A glutamate on a helix of the target, flanked by loops rich in leucine and isoleucine, puts a negative charge in the middle of a partly hydrophobic binding site. The target is the ABC transporter domain of RbsA, the ribose import ATP-binding protein of Salmonella typhi, and the design is a 79-residue minibinder.

Target sequence: LQLKGIDKAFPGVKALSGAALNVYPGRVMALVGENGAGKSTMMKVLTGIYTRDAGSLLWLGKETTFNGPKSSQEAGIGIIHQELNLIPQLTIAENIFLGREFVNRFGKIDWKKMYAEADHLLAKLNLRFKSDKLVGELSIGDQQMVEIAKVLSFESKVIIMDEPTDALTDTETDSLFRVIRELKSQGRGIVYISHRMKEIFEICDDVTVFRDGQFIAEREVATLTEDSLIEMMVGRK

Starting binder sequence: QSPMWRRIKRMILQQFVIALEAVGIDISPRVIEQIADDAMQEVRRRNGPGIVFTPENQPLDREVFVTMRELIVEYVRRQ

Modelled complex:
């Protein structure tokens, strides 16, 4: 996945100007910048919520324009929003396959298959809860894991995680990082949006810095210190 | 329609609109509202015509949500 020279403007503001982002298989790309730096706008361009005004998006080597979140999701781009979009009154399986239910020849939901596939996805992530449990009974951290399983049900090749640890305990964050490492080992690309420097240096392989709607730098995390990363985000020493 | 019926319907619509939007299902709020009315009506038929939706009767809420989902599947497949 490669975005180059991305422009996006709204009345009275140019939110992105020549912005860039690359996502590599099996690696975690941190996307960092101060509030208003263009991170959210870039994610909306990437997922097809916004149409870019200029630039290119290369998906699997081909120039692409996604028409809405459904088309990017079908192409293999999943997003886990900062806010959870689960229905507490439905089970884990019912949430994972909402809008994509397994349907038999008679047009009715094949419940047995749906629960079996949900259990399979949970096992793939080494999660031990049963897919017939109501989402409303889960902790916030376990609900986050259900969002990840939902994204995996689309066979996503690129997964975007938008501030995924804001509501998590330290133990839940460690569990998320274990899942991230598993996703990396499967060759998936991850975009990790966080303002927490410790997390960036712990789980991310690369970092892309935005400032004032512009691409500033792409660096390997191993070549940075916290101070040098902050200097790039702010634009001073 | 009781005030509690309207309150429960509003909660259902809010949660389903958000969840369906997140997965890229584009159904107008008006159609989702009609489906919610149909789902609540169907749940009443299944449980007897005297059933009243109240905050204390949480199992009926789940049955409505499951019925909502089933009717949404039927709607989407007919489009």
């Amino acid at each position: 996945l490669q975005l180059k020279g991305i422009d996006k403007a709204f009345p009275g503001v140019k939110a992105l100007s020549g912005a860039a982002l690359n996502v590599y298989p099996g690696r975690v790309m941190a996307l960092v910048g101060e509030n208003g730096a263009g991170k959210s706008t870039m994610m909306k361009v990437l997922t097809g919520i916004y149409t870019r005004d200029a630039g290119s998006l290369l998906w699997l080597g081909k120039e692409t324009t996604f028409n809405g979140p459904k088309s990017s999701q079908e192409a293999g781009i999943g997003i886990i929003h900062q806010e959870l979009n689960l229905i507490p009154q439905l089970t884990i399986a019912e949430n994972i396959f909402l809008g994509r239910e397994f349907v038999n020849r008679f047009g009715k939901i094949d419940w047995k298959k749906m629960y079996a596939e949900a259990d399979h996805l949970l096992a793939k992530l080494n999660l031990r809860f049963k897919s017939d449990k109501l989402v409303g009974e889960l902790s916030i951290g376990d609900q986050q894991m259900v969002e990840i399983a939902k994204v995996l049900s689309f066979e996503s090749k690129v997964i975007i995680m938008d501030e995924p640890t804001d509501a998590l305990t330290d133990t839940e964050t460690d569990s998320l990082f274990r899942v991230i490492r598993e996703l990396k080992s499967q060759g998936r690309g991850i975009v990790y949006i966080s303002h927490r420097m410790k997390e960036i240096f712990e789980i991310c392989d690369d970092v892309t810095v935005f400032r004032d709607g512009q691409f500033i730098a792409e660096r390997e995390v191993a070549t940075l210190t916290e101070d040098s990363l902050i200097e790039m985000m702010v634009g001073r020493k | 329609q009781s005030p509690m019926w309207r309150r429960i319907k509003r909660m259902i619509l809010q949660q389903f609109v958000i969840a369906l939007e997140a997965v890229g299902i584009d159904i107008s709020p008006r159609v989702i509202e009609q489906i919610a009315d149909d789902a609540m009506q169907e749940v009443r038929r299944r449980n007897g015509p005297g059933i009243v939706f109240t905050p204390e009767n949480q199992p009926l809420d789940r049955e409505v949500f499951v019925t909502m989902r089933e009717l949404i599947v039927e709607y989407v497949r007919r489009q």

That glutamate, Glu94, faces the binder's third helix, while the binder's first helix lies against Asn85, Ile87 and Leu98 of the target. All structures and binding effects described here are computed, not measured.

## Mutant 1: I25V

Binder Ile25, in the loop after the first helix, rests against target Gly99. Shortening it to valine is predicted to be harmless but brings no gain, so the starting design stays. Valine still reaches Gly99, which suggests that the extra carbon of isoleucine adds little.

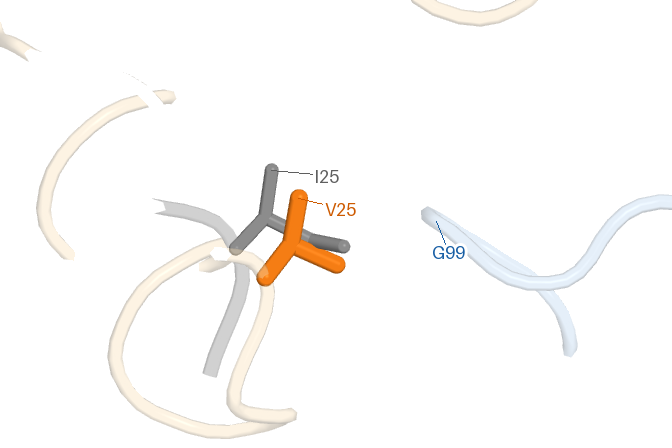
I25V beside target Gly99, with the old side chain in gray, the new one in orange and the target in blue. These views use one predicted model apiece and draw its polar contacts as dashes; the description keeps to bonds found in a majority of the models.

## Mutant 2: G24W

In the same loop, Gly24 only grazes target Lys70. With tryptophan in its place, predicted binding is essentially unchanged, and the mutation is not kept. The ring lies against target Pro69 and Lys70, but covering this surface is apparently not enough to help.

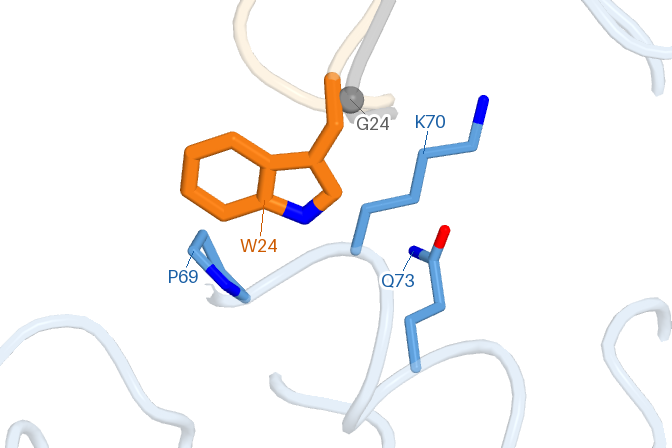
G24W with target Pro69, Lys70 and Gln73.

## Mutant 3: M11S and F65Q

Met11, on the binder's first helix, brushes target Gln89, and Phe65, on the third, sits against target Ile87, Gln89 and Leu90. Together the mutations are predicted to weaken binding, and both are dropped. The mutant cannot be placed reliably on the target, so contacts offer no explanation and neither mutation can be singled out.

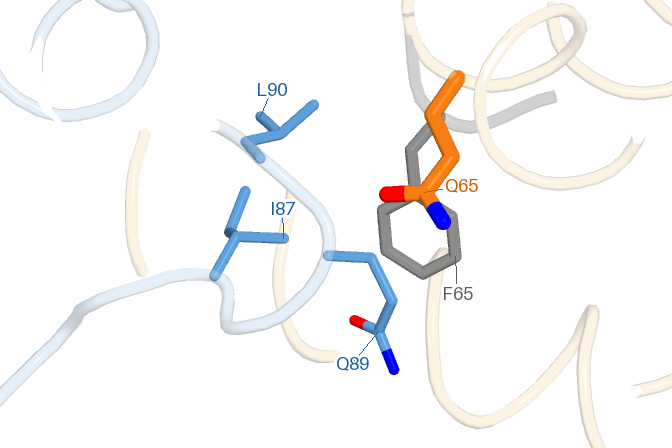
F65Q with target Ile87, Gln89 and Leu90.

## Mutant 4: R62Y

Arg62, on the binder's third helix, forms a salt bridge with target Glu94, hydrogen-bonds to the backbone of Gln89 and leans on Leu134. Predicted affinity falls sharply with tyrosine, so arginine stays. The mutant's bound arrangement is uncertain, but a neutral ring cannot form the salt bridge, a likely part of the cost.

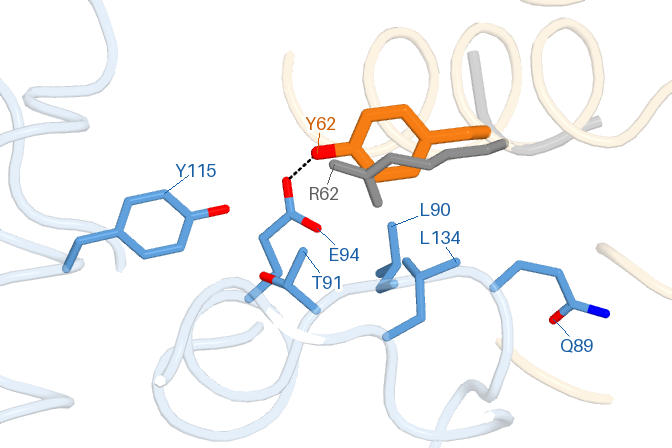
R62Y among target residues including Gln89, Glu94 and Leu134.

## Mutant 5: G24N

Binder Gly24, with its glancing contact to target Lys70, now becomes asparagine. The mutation is predicted to be helpful, making this the best design so far. Asn24 meets target Pro69 and Lys70, as tryptophan does, but also hydrogen-bonds to Gln73, and that bond is the likely difference.

Other contacts shift too. Binder Val23 reaches target Lys150. Binder Arg69 moves its salt bridge from target Glu101 to Glu94, gains contact with Trp111 and loses its hydrogen bonds to the backbone of Glu94 and Phe97.

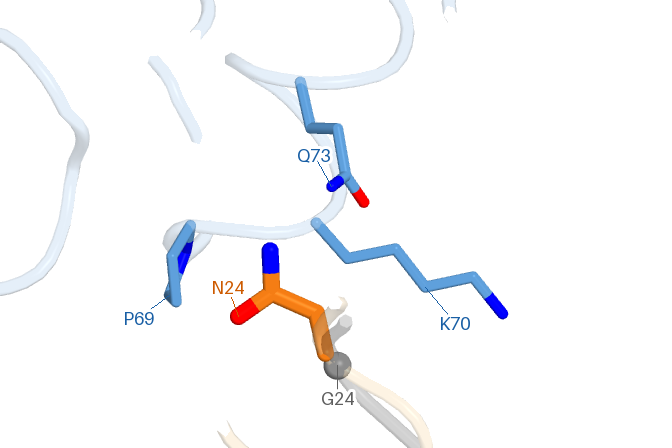
G24N facing target Pro69, Lys70 and Gln73.

## Mutant 6: D61L and V76R

Neither Asp61 nor Val76, both on the binder's third helix, has a consistent contact with the target. Predicted affinity rises when both are replaced, and the pair is carried forward. Arg76 is long enough to hydrogen-bond to the backbone of target Gly99, while Leu61 finds no regular partner. The new bond is a plausible cause, but so is the removal of a negative charge from a helix that faces glutamates, and the two mutations are not tested apart.

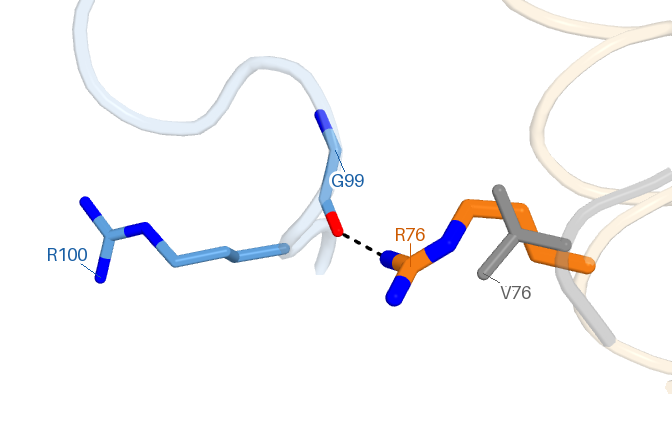
V76R with target Gly99 and Arg100.

## Mutant 7: N24V

Binder Asn24 touches target Pro69 and Lys70 and hydrogen-bonds to Gln73. With valine there, predicted binding is reduced, and asparagine is retained. Val24 keeps only the Lys70 contact. The backbones of binder Ala19 and Ala22 gain hydrogen bonds to target Lys150 and Gln73, respectively, but these seem not to make up for the missing amide.

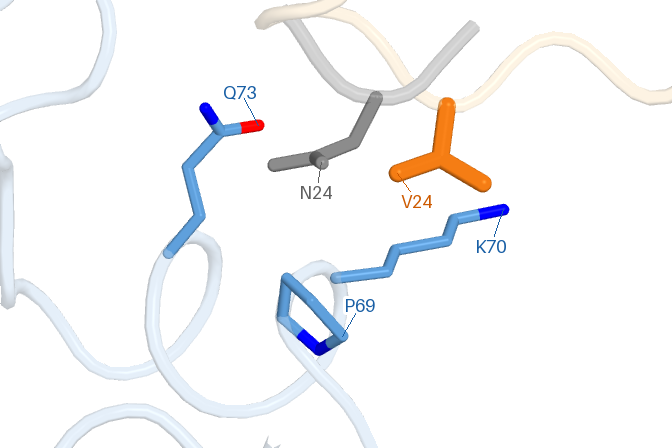
N24V beside target Pro69, Lys70 and Gln73.

## Mutant 8: L20K

Leu20, on the binder's first helix, makes a hydrophobic contact with target Leu98. Lysine here is predicted to be harmful and is not adopted. It finds no stable partner, and binder Asn24 loses its hydrogen bond to target Gln73. A charged side chain probably favors water over this nonpolar patch.

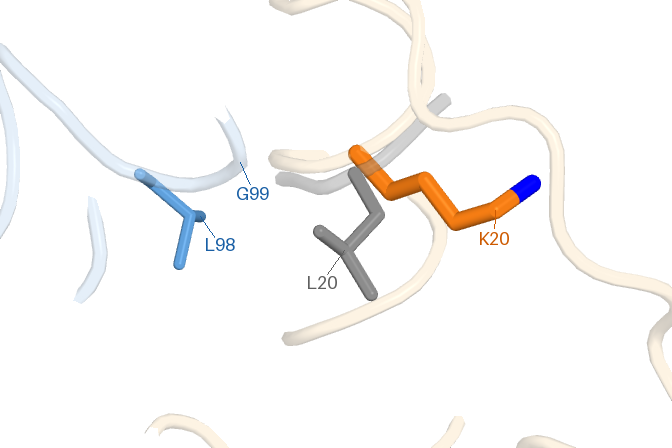
L20K with target Leu98 and Gly99.

## Mutant 9: I18K

On the same helix, Ile18 lies against the polar Asn85 of the target. Changing it to lysine is predicted to strengthen binding, and this mutant becomes the best design so far. Lys18 forms a salt bridge with target Glu83. Unlike the lysine at position 20, it has an opposite charge to pair with, which likely explains the contrast.

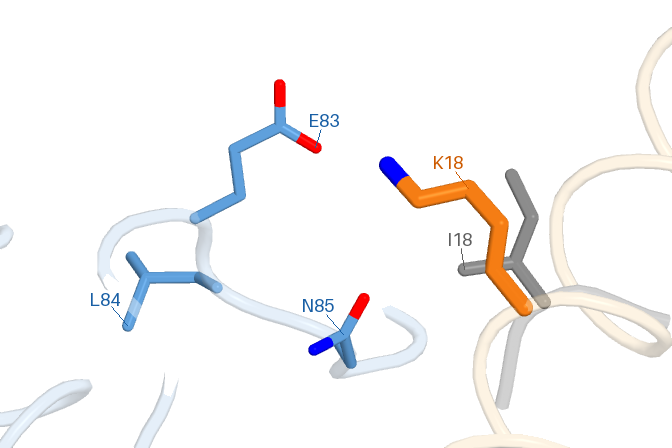
I18K with target Glu83, Leu84 and Asn85.

## Mutant 10: R62L

Leucine replaces binder Arg62, which links to target Glu94, Leu134 and the backbone of Gln89. Predicted affinity is much lower, and the mutation is discarded. Leu62 has only a faint contact with Gln89, and target Leu90 now meets binder Phe16 instead of Phe65. Taken with R62Y, this suggests that the position depends on the charge, reach and hydrogen bonding of arginine.

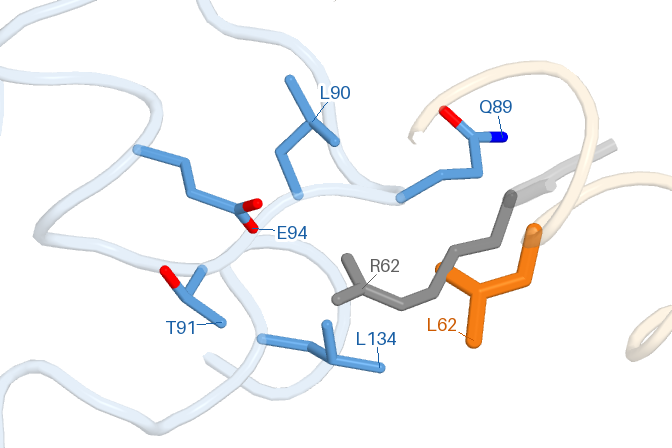
R62L near target Gln89, Leu90, Thr91, Glu94 and Leu134.

## Mutant 11: V23G

Val23, at the end of the binder's first helix, nestles against target Lys150 and Phe154. Removing its side chain leaves predicted affinity about level, and valine stays. The Gly23 backbone hydrogen-bonds to target Gln73, and binder Arg76 settles against target Gly99. Either these contacts offset the lost packing, or that packing is worth little.

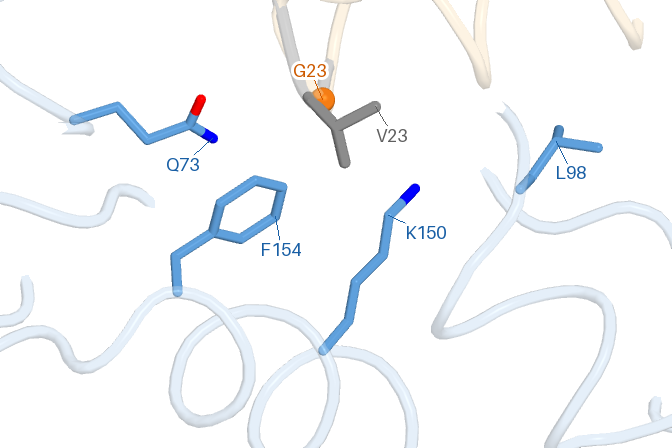
V23G with target Gln73, Leu98, Lys150 and Phe154.

## Mutant 12: A22H and F65Q

Ala22, on the binder's first helix, touches target Asn85, while binder Phe65 covers target Ile87, Gln89 and Leu90. Predicted binding is reduced for the double mutant, so neither mutation is kept. Gln65 retains the same neighbors and adds a hydrogen bond to Gln89, and His22 meets target Gln73 in place of Asn85.

Binder Val23 also moves from target Lys150 and Phe154 to Gly99, and binder Asn24 loses a hydrogen bond to the backbone of target Pro69. The larger residue at 22 may displace the end of the helix, but Gln65 could also be responsible for the loss.

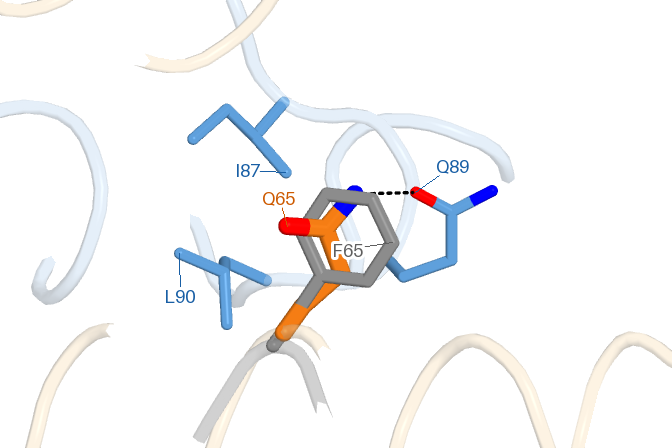
F65Q in the double mutant, with target Ile87, Gln89 and Leu90.

## Mutant 13: V23H

Histidine takes the place of binder Val23 against target Lys150 and Phe154. Predicted binding is about unchanged, and the best design so far keeps valine. His23 preserves both contacts and adds a hydrogen bond to Lys150, which may merely replace bonds to water. With glycine also tolerated, the side chain here appears to matter little.

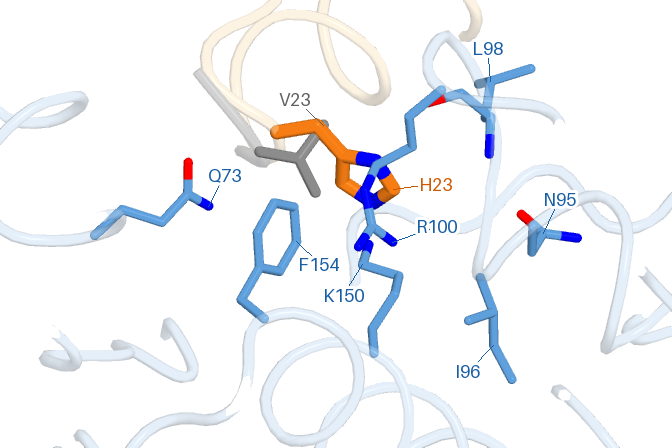
V23H among target residues including Gln73, Lys150 and Phe154.

## Mutant 14: F65A

Alanine removes the ring that binder Phe65 lays across target Ile87, Gln89 and Leu90. Predicted affinity rises substantially, and the mutation joins the best design so far. Ala65 touches only Leu90. Binder Leu61 now meets target Gln89 and binder Arg76 rests on target Gly99, while binder Arg77 leaves target Gly107. The ring may have kept the third helix from seating well, though the contacts alone do not explain so large a gain.

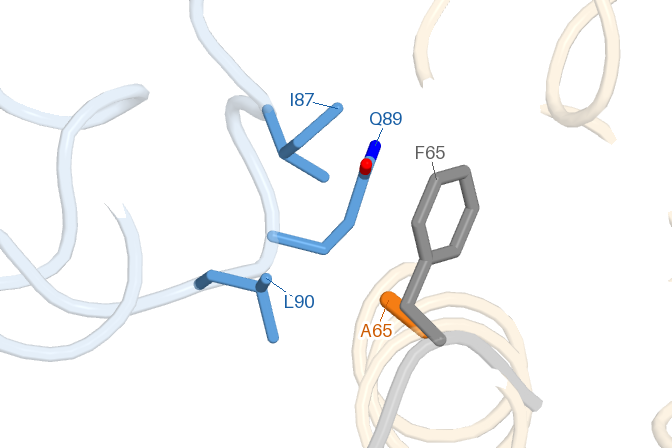
F65A facing target Ile87, Gln89 and Leu90.

## Mutant 15: A22N and V66N

Binder Ala22 sits against target Asn85, and Val66, on the binder's third helix, skims target Leu90 and Glu94. Asparagine at both positions is predicted to weaken binding, and the pair is set aside. Asn66 stays as peripheral as valine, while Asn22 contacts target Gln73.

Binder Val23 again slips from target Lys150 and Phe154 to Gly99, and its backbone loses a hydrogen bond to Gln73. New hydrogen bonds join binder Ala19 to target Lys150 and binder Asn24 to target Glu74. The resemblance to the A22H mutant suggests crowding at position 22, although a cost from V66N cannot be excluded.

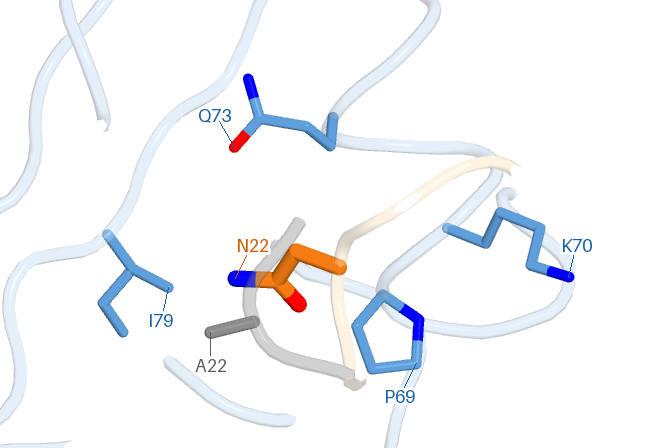
A22N, with the old binder overlaid on the new pose, near target Pro69, Lys70, Gln73 and Ile79.

## Mutant 16: N24L

In the best design so far, Asn24 lies against target Pro69, Lys70 and Gln73 and hydrogen-bonds to Gln73 and the Pro69 backbone. Predicted affinity is lower with leucine, which is not kept. Leu24 touches the same residues without the hydrogen bonds, and the bond from binder Val23 to Gln73 goes too. Because the side chains are similar in size, the comparison points to the amide as the useful feature.

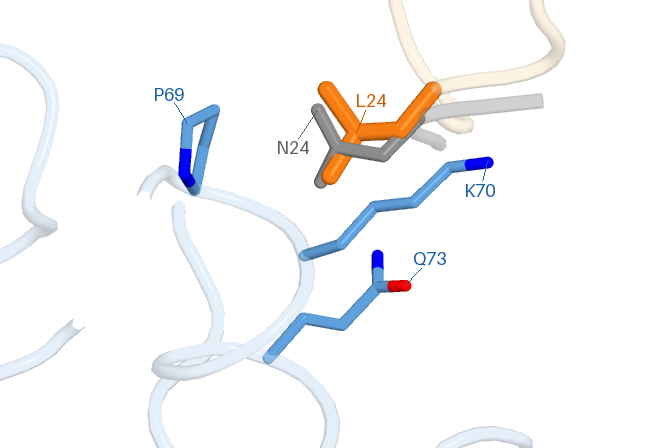
N24L with target Pro69, Lys70 and Gln73.

## Mutant 17: N24G

Restoring glycine removes the binder side chain that meets target Pro69, Lys70 and Gln73. The reversion is predicted to be harmful, so Asn24 remains. Gly24 only brushes Lys70 and Gln73. As with leucine, binder Arg69 loses its packing against target Leu98, and binder Arg76 against target Gly99, so the asparagine may help position the binder beyond its own loop.

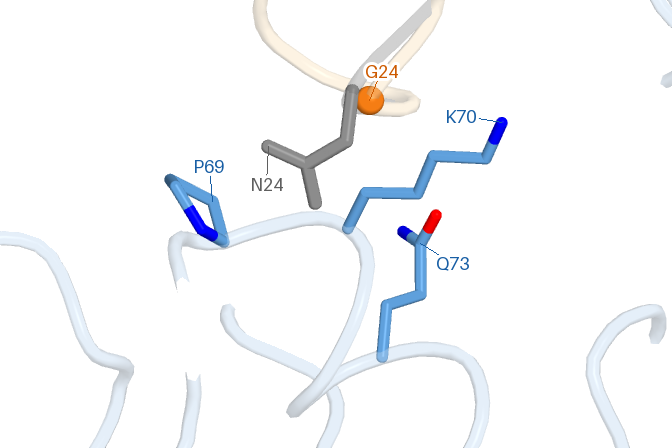
N24G beside target Pro69, Lys70 and Gln73.

## The resulting design

The best design overall is mutant 14, which carries I18K, G24N, D61L, F65A and V76R. Its predicted binding is greatly improved over the start, and its interface is modelled with confidence.

Final binder sequence: QSPMWRRIKRMILQQFVKALEAVNIDISPRVIEQIADDAMQEVRRRNGPGIVFTPENQPLLREVAVTMRELIVEYRRRQ

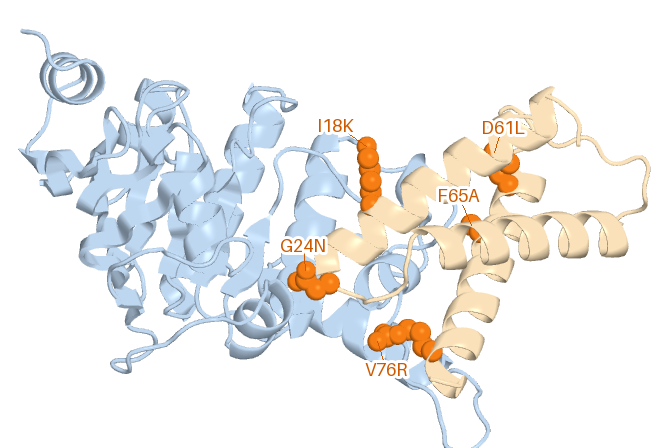
The final complex, with the target in pale blue, the binder in pale orange and the side chains that differ from the start as orange spheres.

## What this target wants from a binder

The predictions favor well-placed polar side chains around a hydrophobic center. Arginine at binder position 62 pairs with target Glu94 and the Gln89 backbone, and replacing it with tyrosine or leucine brings the largest predicted losses. Position 24 favors asparagine, which hydrogen-bonds to target Gln73 and Pro69, over glycine, valine or leucine. Position 18 favors a lysine that reaches target Glu83. Leu61 and Arg76 of the binder are favored as a pair, meeting target Gln89 and Gly99.

At the center, binder Phe16, Ala19 and Leu20 cover target Ile87 and Leu98, with binder Arg69 alongside forming another salt bridge to Glu94. Of these binder positions only 20 is varied, and it favors leucine over lysine. Position 65 strongly favors alanine over phenylalanine, even though the smaller residue touches less of the target. Position 23 tolerates glycine or histidine, and position 25 accepts valine.

The predictions argue against removing the charge at 62, adding one at 20 or giving up the amide at 24. Larger residues at 22, glutamine at 65 and asparagine at 66 also call for caution, though the evidence against them comes only from double mutants.